Interviewer: How does the starting design sit on its target, the sulfurtransferase complex subunit TusB from a Poribacteria bacterium? It is an antibody Fv, numbered sequentially along each chain.

Target: MKVLHIVRRPDDAYAMEMIAAQDSSHDLRVAFIQDGVFRPTAPTATRYVVEEDCVARGVEAAAESVTHEQLVDLIFDSDRVISW

Starting design: VH: EVKLHQSGAELVNPGASVKISCKAPGYLYMYYWTEWVKQRPGHGLEWIGEIKLAKGKTNYNEKFKDKATFTADTSSNTAYMQLSSLTSDDSAVYYCAKNDFGYWGQGTTVTVSS VL: DIELTQSPSSMYASLGERVTITCKASQDIEFFLNWFQQKPGKSPKTLIYHAVLLQDGVPSRFSGSGSGQDYSLIISSLEFEDMGIYYCLQYYNLSFTFGGGTKLELK

Here is the predicted structure of the unmutated complex.
Amino acid sequence: MKVLHIVRRPDDAYAMEMIAAQDSSHDLRVAFIQDGVFRPTAPTATRYVVEEDCVARGVEAAAESVTHEQLVDLIFDSDRVISW
Amino acid sequence: EVKLHQSGAELVNPGASVKISCKAPGYLYMYYWTEWVKQRPGHGLEWIGEIKLAKGKTNYNEKFKDKATFTADTSSNTAYMQLSSLTSDDSAVYYCAKNDFGYWGQGTTVTVSS
Amino acid sequence: DIELTQSPSSMYASLGERVTITCKASQDIEFFLNWFQQKPGKSPKTLIYHAVLLQDGVPSRFSGSGSGQDYSLIISSLEFEDMGIYYCLQYYNLSFTFGGGTKLELK
């Protein structure tokens, strides 16, 4: 099952706990948006940062960069989407 | 509160088929999975299966794979469930839901005459 | 199939009381659980999704907790409109099952 987590804040403890619990059983992906791009770290998941949010904050992408359009494509490719 | 719109109640003969529609508002199209649920009086809720409107991908509960058939019309954001070879056990309220059961339809009552 | 066991099957509670309803899964379901309420003759209304997330428009007196196999719905202070039947639903994989329901009645 393809699961996409969308994380808007750095250091969201509930998001990281859920991601860790789901990682062994599913194809997990995490997209960091808004202030989440400051700390795009997660346990053992494929990670993305939104390019527009990085540019807006003056932050170099610390994970694979995607546009808003590419984020929409990730959402459509997912079986489940969880927004934090 | 966002609601899905389902087609009206059906009174049908045994052995017939019925087709139930479920229309979502356009802004829910990002979450294309439409879930179908059966509720009989005194029997709780059963998941029938799901369809992803954009690709027509389907997942069926094994119990219903020979009973239910899902189709969709992406231009109208409408999902359909056809129930075939109806018996009294198929008399129930049928619900659709979207966005991981975040939004539910109003239900469609199917009554199979005995 | 993953079985969900809800407890209690029915209960009476007073206005303002804290109510806890539990759902135990037959295996780890990794937060893939929703809570919903159904009033007589009405469609279900989702209260909590992904075990812990409050649905938009649902009063903050509702909350969800748990992990692994054990999950709870909590109503911090019962109100008259909270009467009805509460169900849990798991969607851990592409096979979904519902709890048997908990009927909540005013004492």
């Amino acid at each position: 099952m393809k699961v996409l987590h969308i994380v808007r804040r750095p250091d969201d403890a509930y998001a990281m706990e859920m991601i860790a619990a789901q990682d062994s059983s599913h194809d997990l992906r995490v997209a960091f948006i808004q202030d989440g791009v400051f700390r795009p770290t997660a346990p053992t998941a494929t990670r993305y940062v939104v390019e527009e949010d990085c540019v807006a904050r003056g932050v170099e992408a610390a994970a694979e960069s995607v546009t808003h359009e590419q984020l929409v494509d990730l959402i459509f490719d997912s079986d489940r989407v969880i927004s934090w | 509160e966002v609601k899905l719109h389902q087609s009206g109640a059906e009174l049908v003969n045994p052995g017939a088929s019925v087709k139930i529609s479920c229309k979502a508002p356009g802004y829910l199209y990002m979450y294309y999975w439409t879930e179908w649920v059966k509720q009989r009086p005194g029997h709780g809720l059963e998941w029938i299966g799901e369809i992803k409107l954009a690709k027509g991908k389907t997942n069926y509960n094994e119990k219903f794979k020979d009973k239910a058939t899902f189709t969709a019309d992406t231009s109208s954001n409408t999902a359909y469930m056809q129930l075939s070879s109806l018996t009294s056990d198929d008399s129930a309220v049928y619900y659709c839901a979207k966005n991981d059961f975040g939004y539910w339809g109003q239900g469609t009552t199917v009554t199979v005459s005995s | 199939d993953i079985e969900l066991t809800q407890s209690p099957s029915s209960m009476y509670a007073s206005l303002g009381e804290r109510v806890t309803i539990t759902c135990k899964a037959s295996q780890d379901i990794e937060f893939f659980l929703n809570w919903f309420q159904q009033k007589p003759g009405k469609s279900p209304k989702t209260l909590i999704y992904h075990a812990v997330l409050l649905q938009d428009g649902v009063p903050s007196r509702f909350s969800g907790s748990g992990s692994g196999q054990d999950y709870s719905l909590i109503i911090s202070s019962l109100e008259f409109e909270d009467m009805g039947i509460y169900y849990c639903l798991q969607y851990y994989n592409l096979s979904f099952t519902f709890g048997g329901g908990t009927k909540l009645e005013l004492k």

Designer: All structures and binding effects here are computed, not measured. The light chain covers the target's helix from Glu17 to Ser25, reaching Met1, Val3, His26, Ile82 and Trp84 too. The heavy chain meets target Phe76 through Arg80, with heavy-chain Glu50 and Asp100 forming salt bridges to that arginine. This design is our first template.

Interviewer: Does binding survive light-chain Glu30Asp, Phe31Tyr and Tyr91Phe intact?

Designer: Yes, predicted binding is about the same, so the template stays. In CDR-L1, the shorter Asp30 keeps the hydrogen bonds to target Gln22 and Ser25 but loses His26, while Tyr31 holds target Met18 and Ala21 but releases Glu17. In CDR-L3, Phe91 packs against target Arg80 as the tyrosine does.

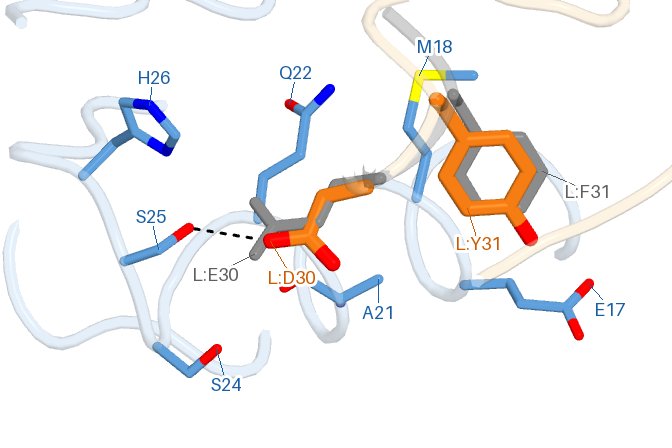
Light-chain Glu30Asp and Phe31Tyr near target Glu17, Gln22 and His26, with old side chains gray, new ones orange and target residues blue. Each close-up shows one of several predicted models, with close polar atoms joined by dashes; the text counts only contacts that most of the models share.

Interviewer: Is my colleague right that heavy-chain Lys57His with light-chain Glu30Tyr and Phe31Met binds more poorly?

Designer: Yes, predicted binding is weaker, with no reliable pose. Lys57 in CDR-H2 only grazes target Asp79, so I suspect the light-chain mutations, which disturb both polar bonding and ring packing along the helix.

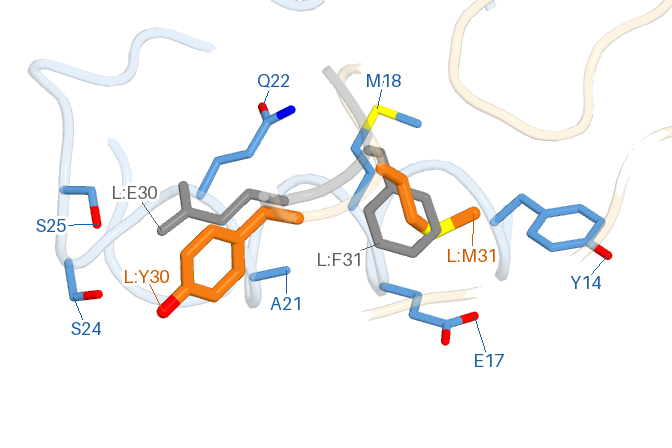
Light-chain Glu30Tyr and Phe31Met, laid onto the template's pose, near target Met18, Ala21 and Gln22.

Interviewer: Does heavy-chain Trp33Tyr with light-chain Glu30Asn and Phe31Tyr weaken or strengthen the association?

Designer: It weakens it in the prediction, and placement is uncertain. In the template, Trp33 in CDR-H1 bonds to the backbone of target Asp79. Losing the charge at light-chain position 30 might hurt, but nothing isolates it.

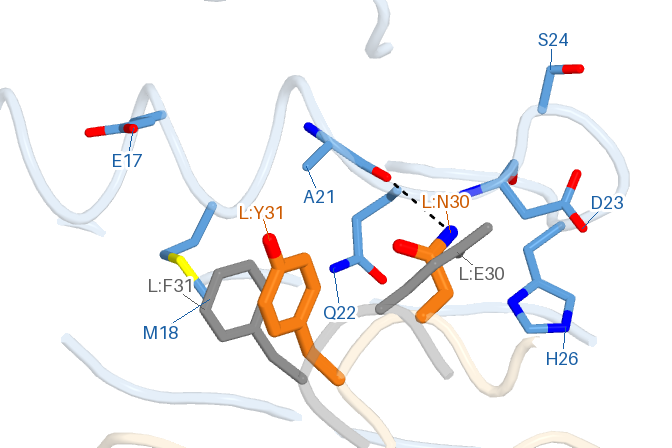
Light-chain Glu30Asn and Phe31Tyr near target Glu17, Gln22 and His26.

Interviewer: Where does heavy-chain Tyr32Phe with light-chain Leu53Ile and Tyr91Asp land?

Designer: On par in predicted binding, so it isn't kept. Phe32 still touches target Phe76, and Ile53 in CDR-L2 still touches target Trp84. Asp91 gains a salt bridge to target Arg80 while heavy-chain Glu50 loses its own, which looks like an even trade. New contacts from light-chain Tyr49 and Val52 to target Ser83 and Trp84 don't tip the balance.

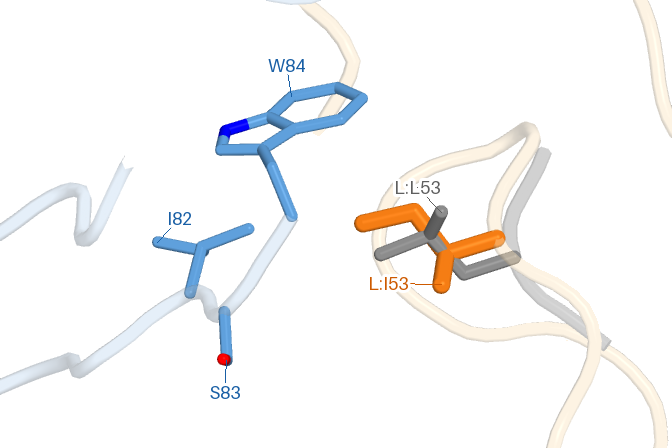
Light-chain Leu53Ile beside target Ile82, Ser83 and Trp84.

Interviewer: Do light-chain Glu30Asp, Phe31Leu and Val52Leu lose or gain affinity?

Designer: They lose predicted affinity and give no dependable pose. Asp30 is tolerated earlier, so suspicion falls on removing the ring at 31 or enlarging Val52, which brushes target Met18.

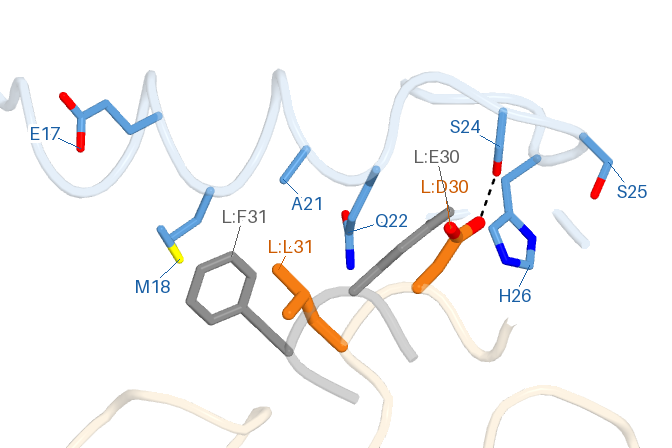
Light-chain Glu30Asp and Phe31Leu near target Met18, Ala21 and Gln22.

Interviewer: Could heavy-chain Tyr31Phe and Trp33Tyr with light-chain Leu94Phe cost some grip?

Designer: No, the predicted grip tightens, and this becomes the template. Heavy-chain Phe31 packs against target Phe76, where the tyrosine has no steady contact. Tyr33 bonds to target Asp79 itself instead of its backbone. Phe94 in CDR-L3 keeps target Met1 and adds Asp79, though light-chain Tyr91 eases off Arg80. Broader ring packing may explain the gain, but the credit belongs to the set.

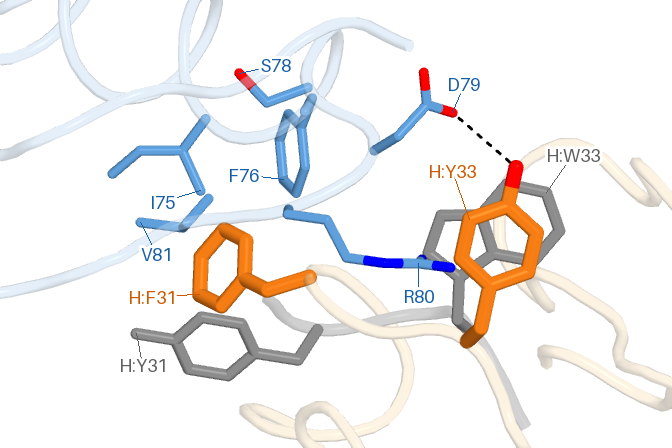
Heavy-chain Trp33Tyr and Tyr31Phe near target Phe76 and Asp79.

Interviewer: Does binding survive light-chain Phe32Leu intact?

Designer: No, it is predicted to weaken greatly, with no convincing pose. Phe32 nestles among target Met1, Val3, Gln22 and His26. Leucine is also hydrophobic, so the ring's size and flat shape probably matter.

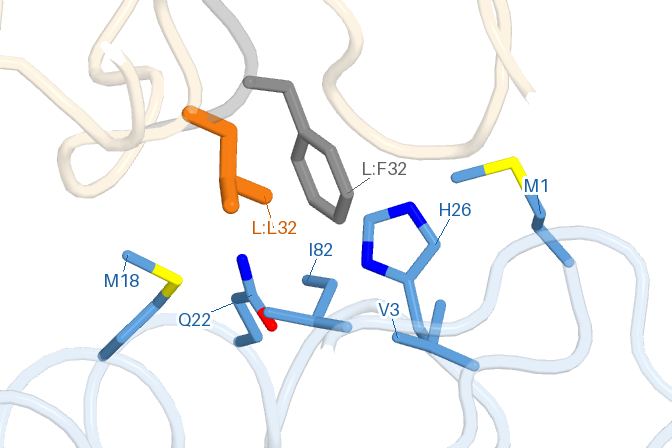
Light-chain Phe32Leu, laid onto the template's pose, among target Met1, Val3, Gln22 and His26.

Interviewer: My colleague expects poorer binding from heavy-chain Phe31Trp and Asp100Gly with light-chain Phe94His. Is that so?

Designer: Yes, far poorer in the prediction, and no pose is trustworthy. The trial alters both newly packed phenylalanines and removes a CDR-H3 acid that now only grazes target Arg80. Any could be responsible.

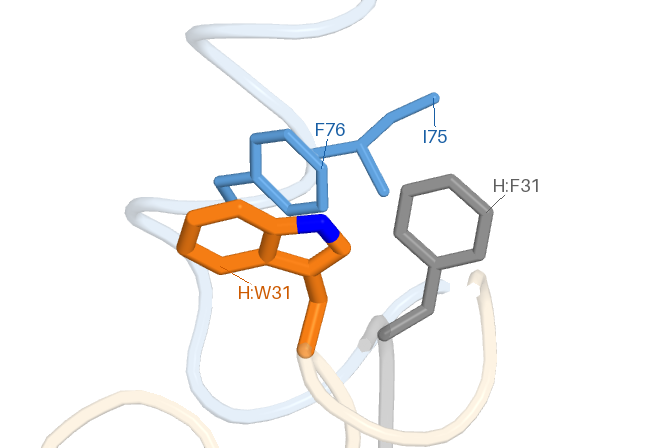
Heavy-chain Phe31Trp, laid onto the template's pose, beside target Ile75 and Phe76.

Interviewer: Does heavy-chain Lys57Asn with light-chain Phe32Met and Leu53Tyr weaken or strengthen the association?

Designer: It greatly weakens the modelled association, leaving the pose unresolved. Losing the Phe32 ring again may be enough. However, Asn57 also cannot keep the salt bridge Lys57 now makes with target Asp79, and Tyr53 puts more bulk where leucine meets target Trp84.

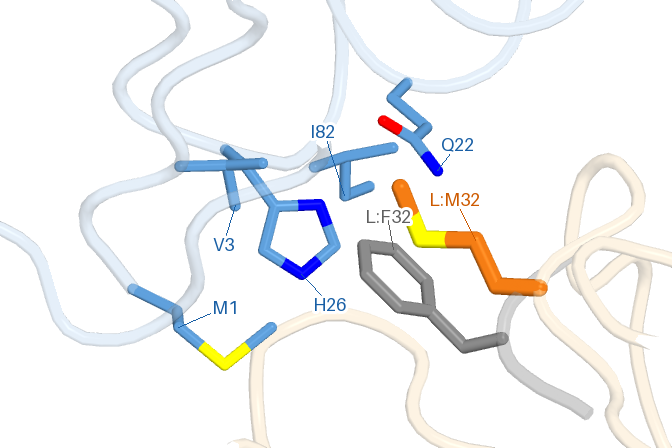
Light-chain Phe32Met, laid onto the template's pose, among target Met1, Val3, Gln22 and His26.

Interviewer: Where does heavy-chain Leu53Pro with light-chain Phe31Tyr and Phe96Leu land?

Designer: Above the template in predicted binding, and it takes over. Tyr31 keeps its packing on target Met18 and Ala21 and adds a hydrogen bond to Glu17. Heavy-chain position 53 has no steady contact either way, and light-chain 96 still only skims target Arg80. The new bond may help, but Tyr31 lacks it in the first trial, so context seems to matter.

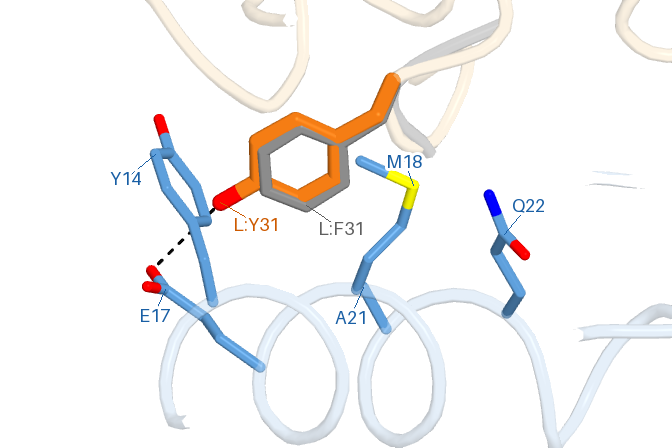
Light-chain Phe31Tyr near target Glu17, Met18 and Ala21.

Interviewer: Does heavy-chain Phe31Tyr with light-chain Asn93Asp and Leu96Tyr lose or gain affinity?

Designer: It loses predicted affinity, and the contacts hardly explain why. Heavy-chain Tyr31 retains target Val72, Ile75 and Phe76, Asp93 stays marginal to target Met1 and Arg80, and Tyr96 gains packing on Arg80. Elsewhere, light-chain Glu30 loses its bond to target His26.

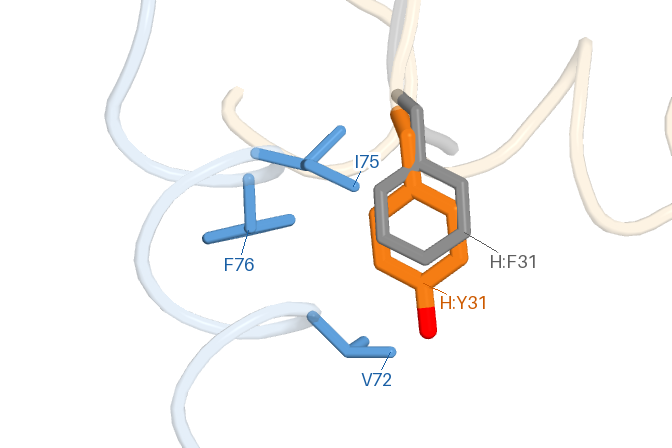
Heavy-chain Phe31Tyr beside target Val72, Ile75 and Phe76.

Interviewer: Could heavy-chain Glu50Tyr with light-chain Tyr49Phe and Tyr91Phe cost some grip?

Designer: Yes, the predicted grip loosens greatly. Tyr50 gives up the salt bridge to target Arg80, and heavy-chain Lys55 loses its bridge to target Asp77. Framework Phe49 loses a faint touch on target Ser83. Phe91 packs against Arg80 but supplies no charge, so the lost pairing is my main suspect.

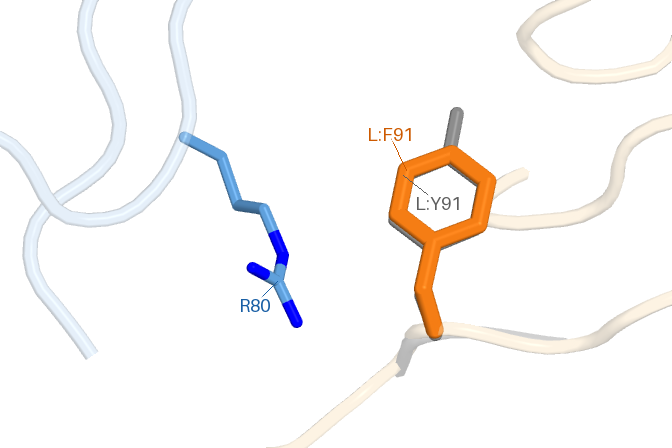
Light-chain Tyr91Phe beside target Arg80.

Interviewer: Does binding survive heavy-chain Met30Phe intact?

Designer: Yes, predicted binding is about unchanged, and the template stays. This CDR-H1 position goes from grazing target Phe76 to packing against it, perhaps redundantly, since heavy-chain Phe31 already covers that ring.

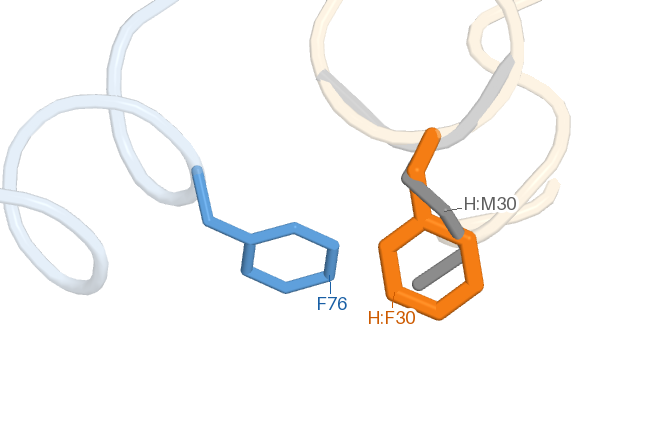
Heavy-chain Met30Phe beside target Phe76.

Interviewer: Is my colleague right that light-chain Leu96Trp binds more poorly?

Designer: Yes, according to the prediction. Both side chains make only slight contact with target Arg80, so contacts don't explain it. Bulk may be awkward here, which would fit the trials with phenylalanine and tyrosine.

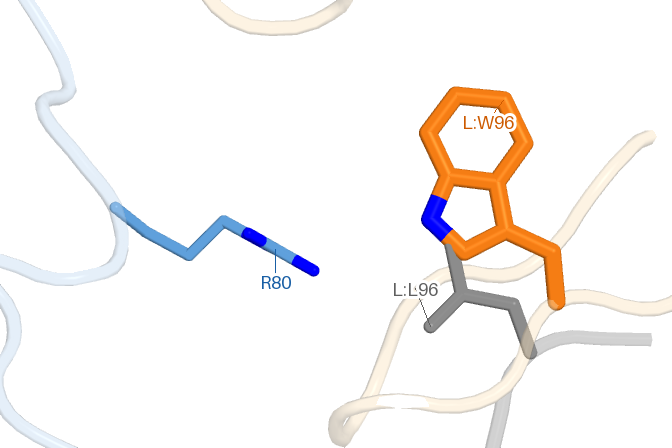
Light-chain Leu96Trp beside target Arg80.

Interviewer: Does light-chain Ala51Thr weaken or strengthen the association?

Designer: It greatly strengthens the predicted association and becomes the template. Alanine has no steady contact, and threonine only brushes target Met18, but its CDR-L2 neighbours shift. Light-chain His50 trades packing on Met18 for a hydrogen bond to target Gln22, and Val52 settles against target Met18 and Trp84, while Glu30 releases target Ala21. I infer that the branched side chain seats the loop better.

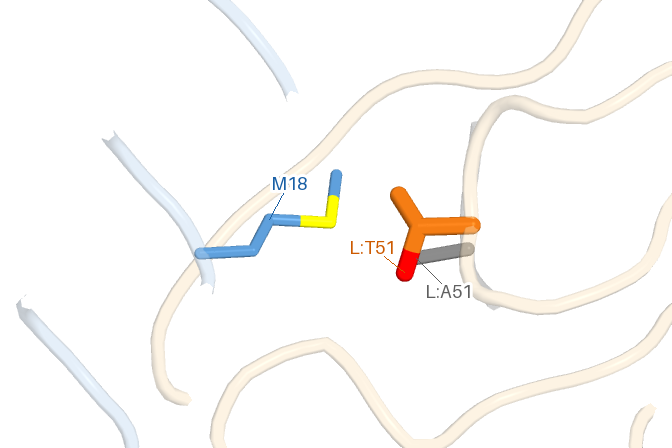
Light-chain Ala51Thr beside target Met18.

Interviewer: Where does heavy-chain Tyr32Phe land by itself?

Designer: On par in predicted binding, so the template stays. The ring moves from target Val81 to Ile75 and Phe76. Heavy-chain Leu28 gains target Phe76, but heavy-chain Phe31 loses target Val72, heavy-chain Ala54 loses Phe76, and light-chain Glu30 loses its bond to target His26. The changes seem to cancel.

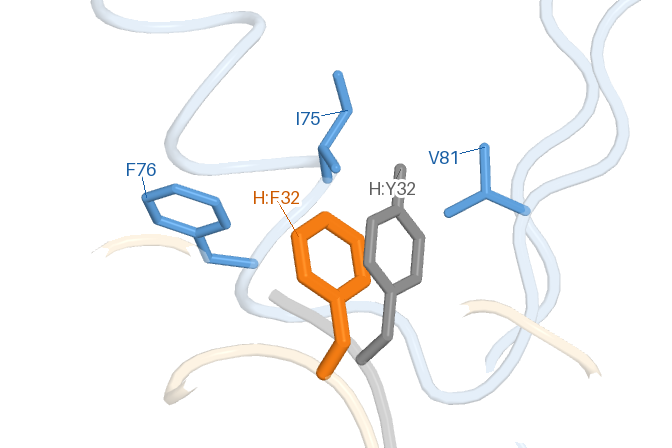
Heavy-chain Tyr32Phe near target Ile75, Phe76 and Val81.

Interviewer: Which design is best overall?

Designer: The one carrying heavy-chain Tyr31Phe, Trp33Tyr and Leu53Pro with light-chain Phe31Tyr, Ala51Thr, Leu94Phe and Phe96Leu. It is predicted to bind far better than the start, with a confidently modelled interface.

Its sequence: VH: EVKLHQSGAELVNPGASVKISCKAPGYLYMFYYTEWVKQRPGHGLEWIGEIKPAKGKTNYNEKFKDKATFTADTSSNTAYMQLSSLTSDDSAVYYCAKNDFGYWGQGTTVTVSS VL: DIELTQSPSSMYASLGERVTITCKASQDIEYFLNWFQQKPGKSPKTLIYHTVLLQDGVPSRFSGSGSGQDYSLIISSLEFEDMGIYYCLQYYNFSLTFGGGTKLELK

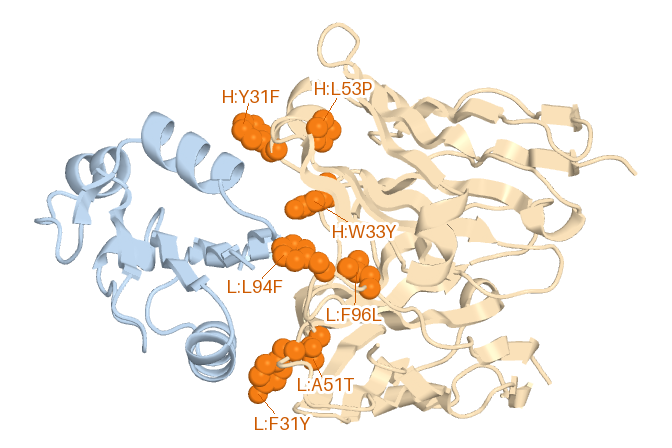
The final complex, with the target pale blue, the binder pale orange and side chains that differ from the start as orange spheres.

Interviewer: What does this target want from a binder?

Designer: The predictions favor phenylalanine at light-chain 32, among target Met1, Val3, Gln22 and His26. Along the helix, they favor an acid at light-chain 30, tyrosine at 31 facing target Glu17, and threonine at 51, with His50 bonding to target Gln22 and Val52 and Leu53 covering target Trp84.

Across the site, they favor heavy-chain Phe31 on target Val72, Ile75 and Phe76, with heavy-chain Tyr33 and light-chain Phe94 around target Asp79. Charges are best paired: heavy-chain Glu35 and Glu50 with target Arg80, and heavy-chain Lys55 with target Asp77.

They argue against replacing the light-chain Phe32 ring, putting large rings at light-chain 96 and, less certainly, removing the acid at heavy-chain 50 without another to take its place. Extra packing on target Phe76 brings no predicted gain.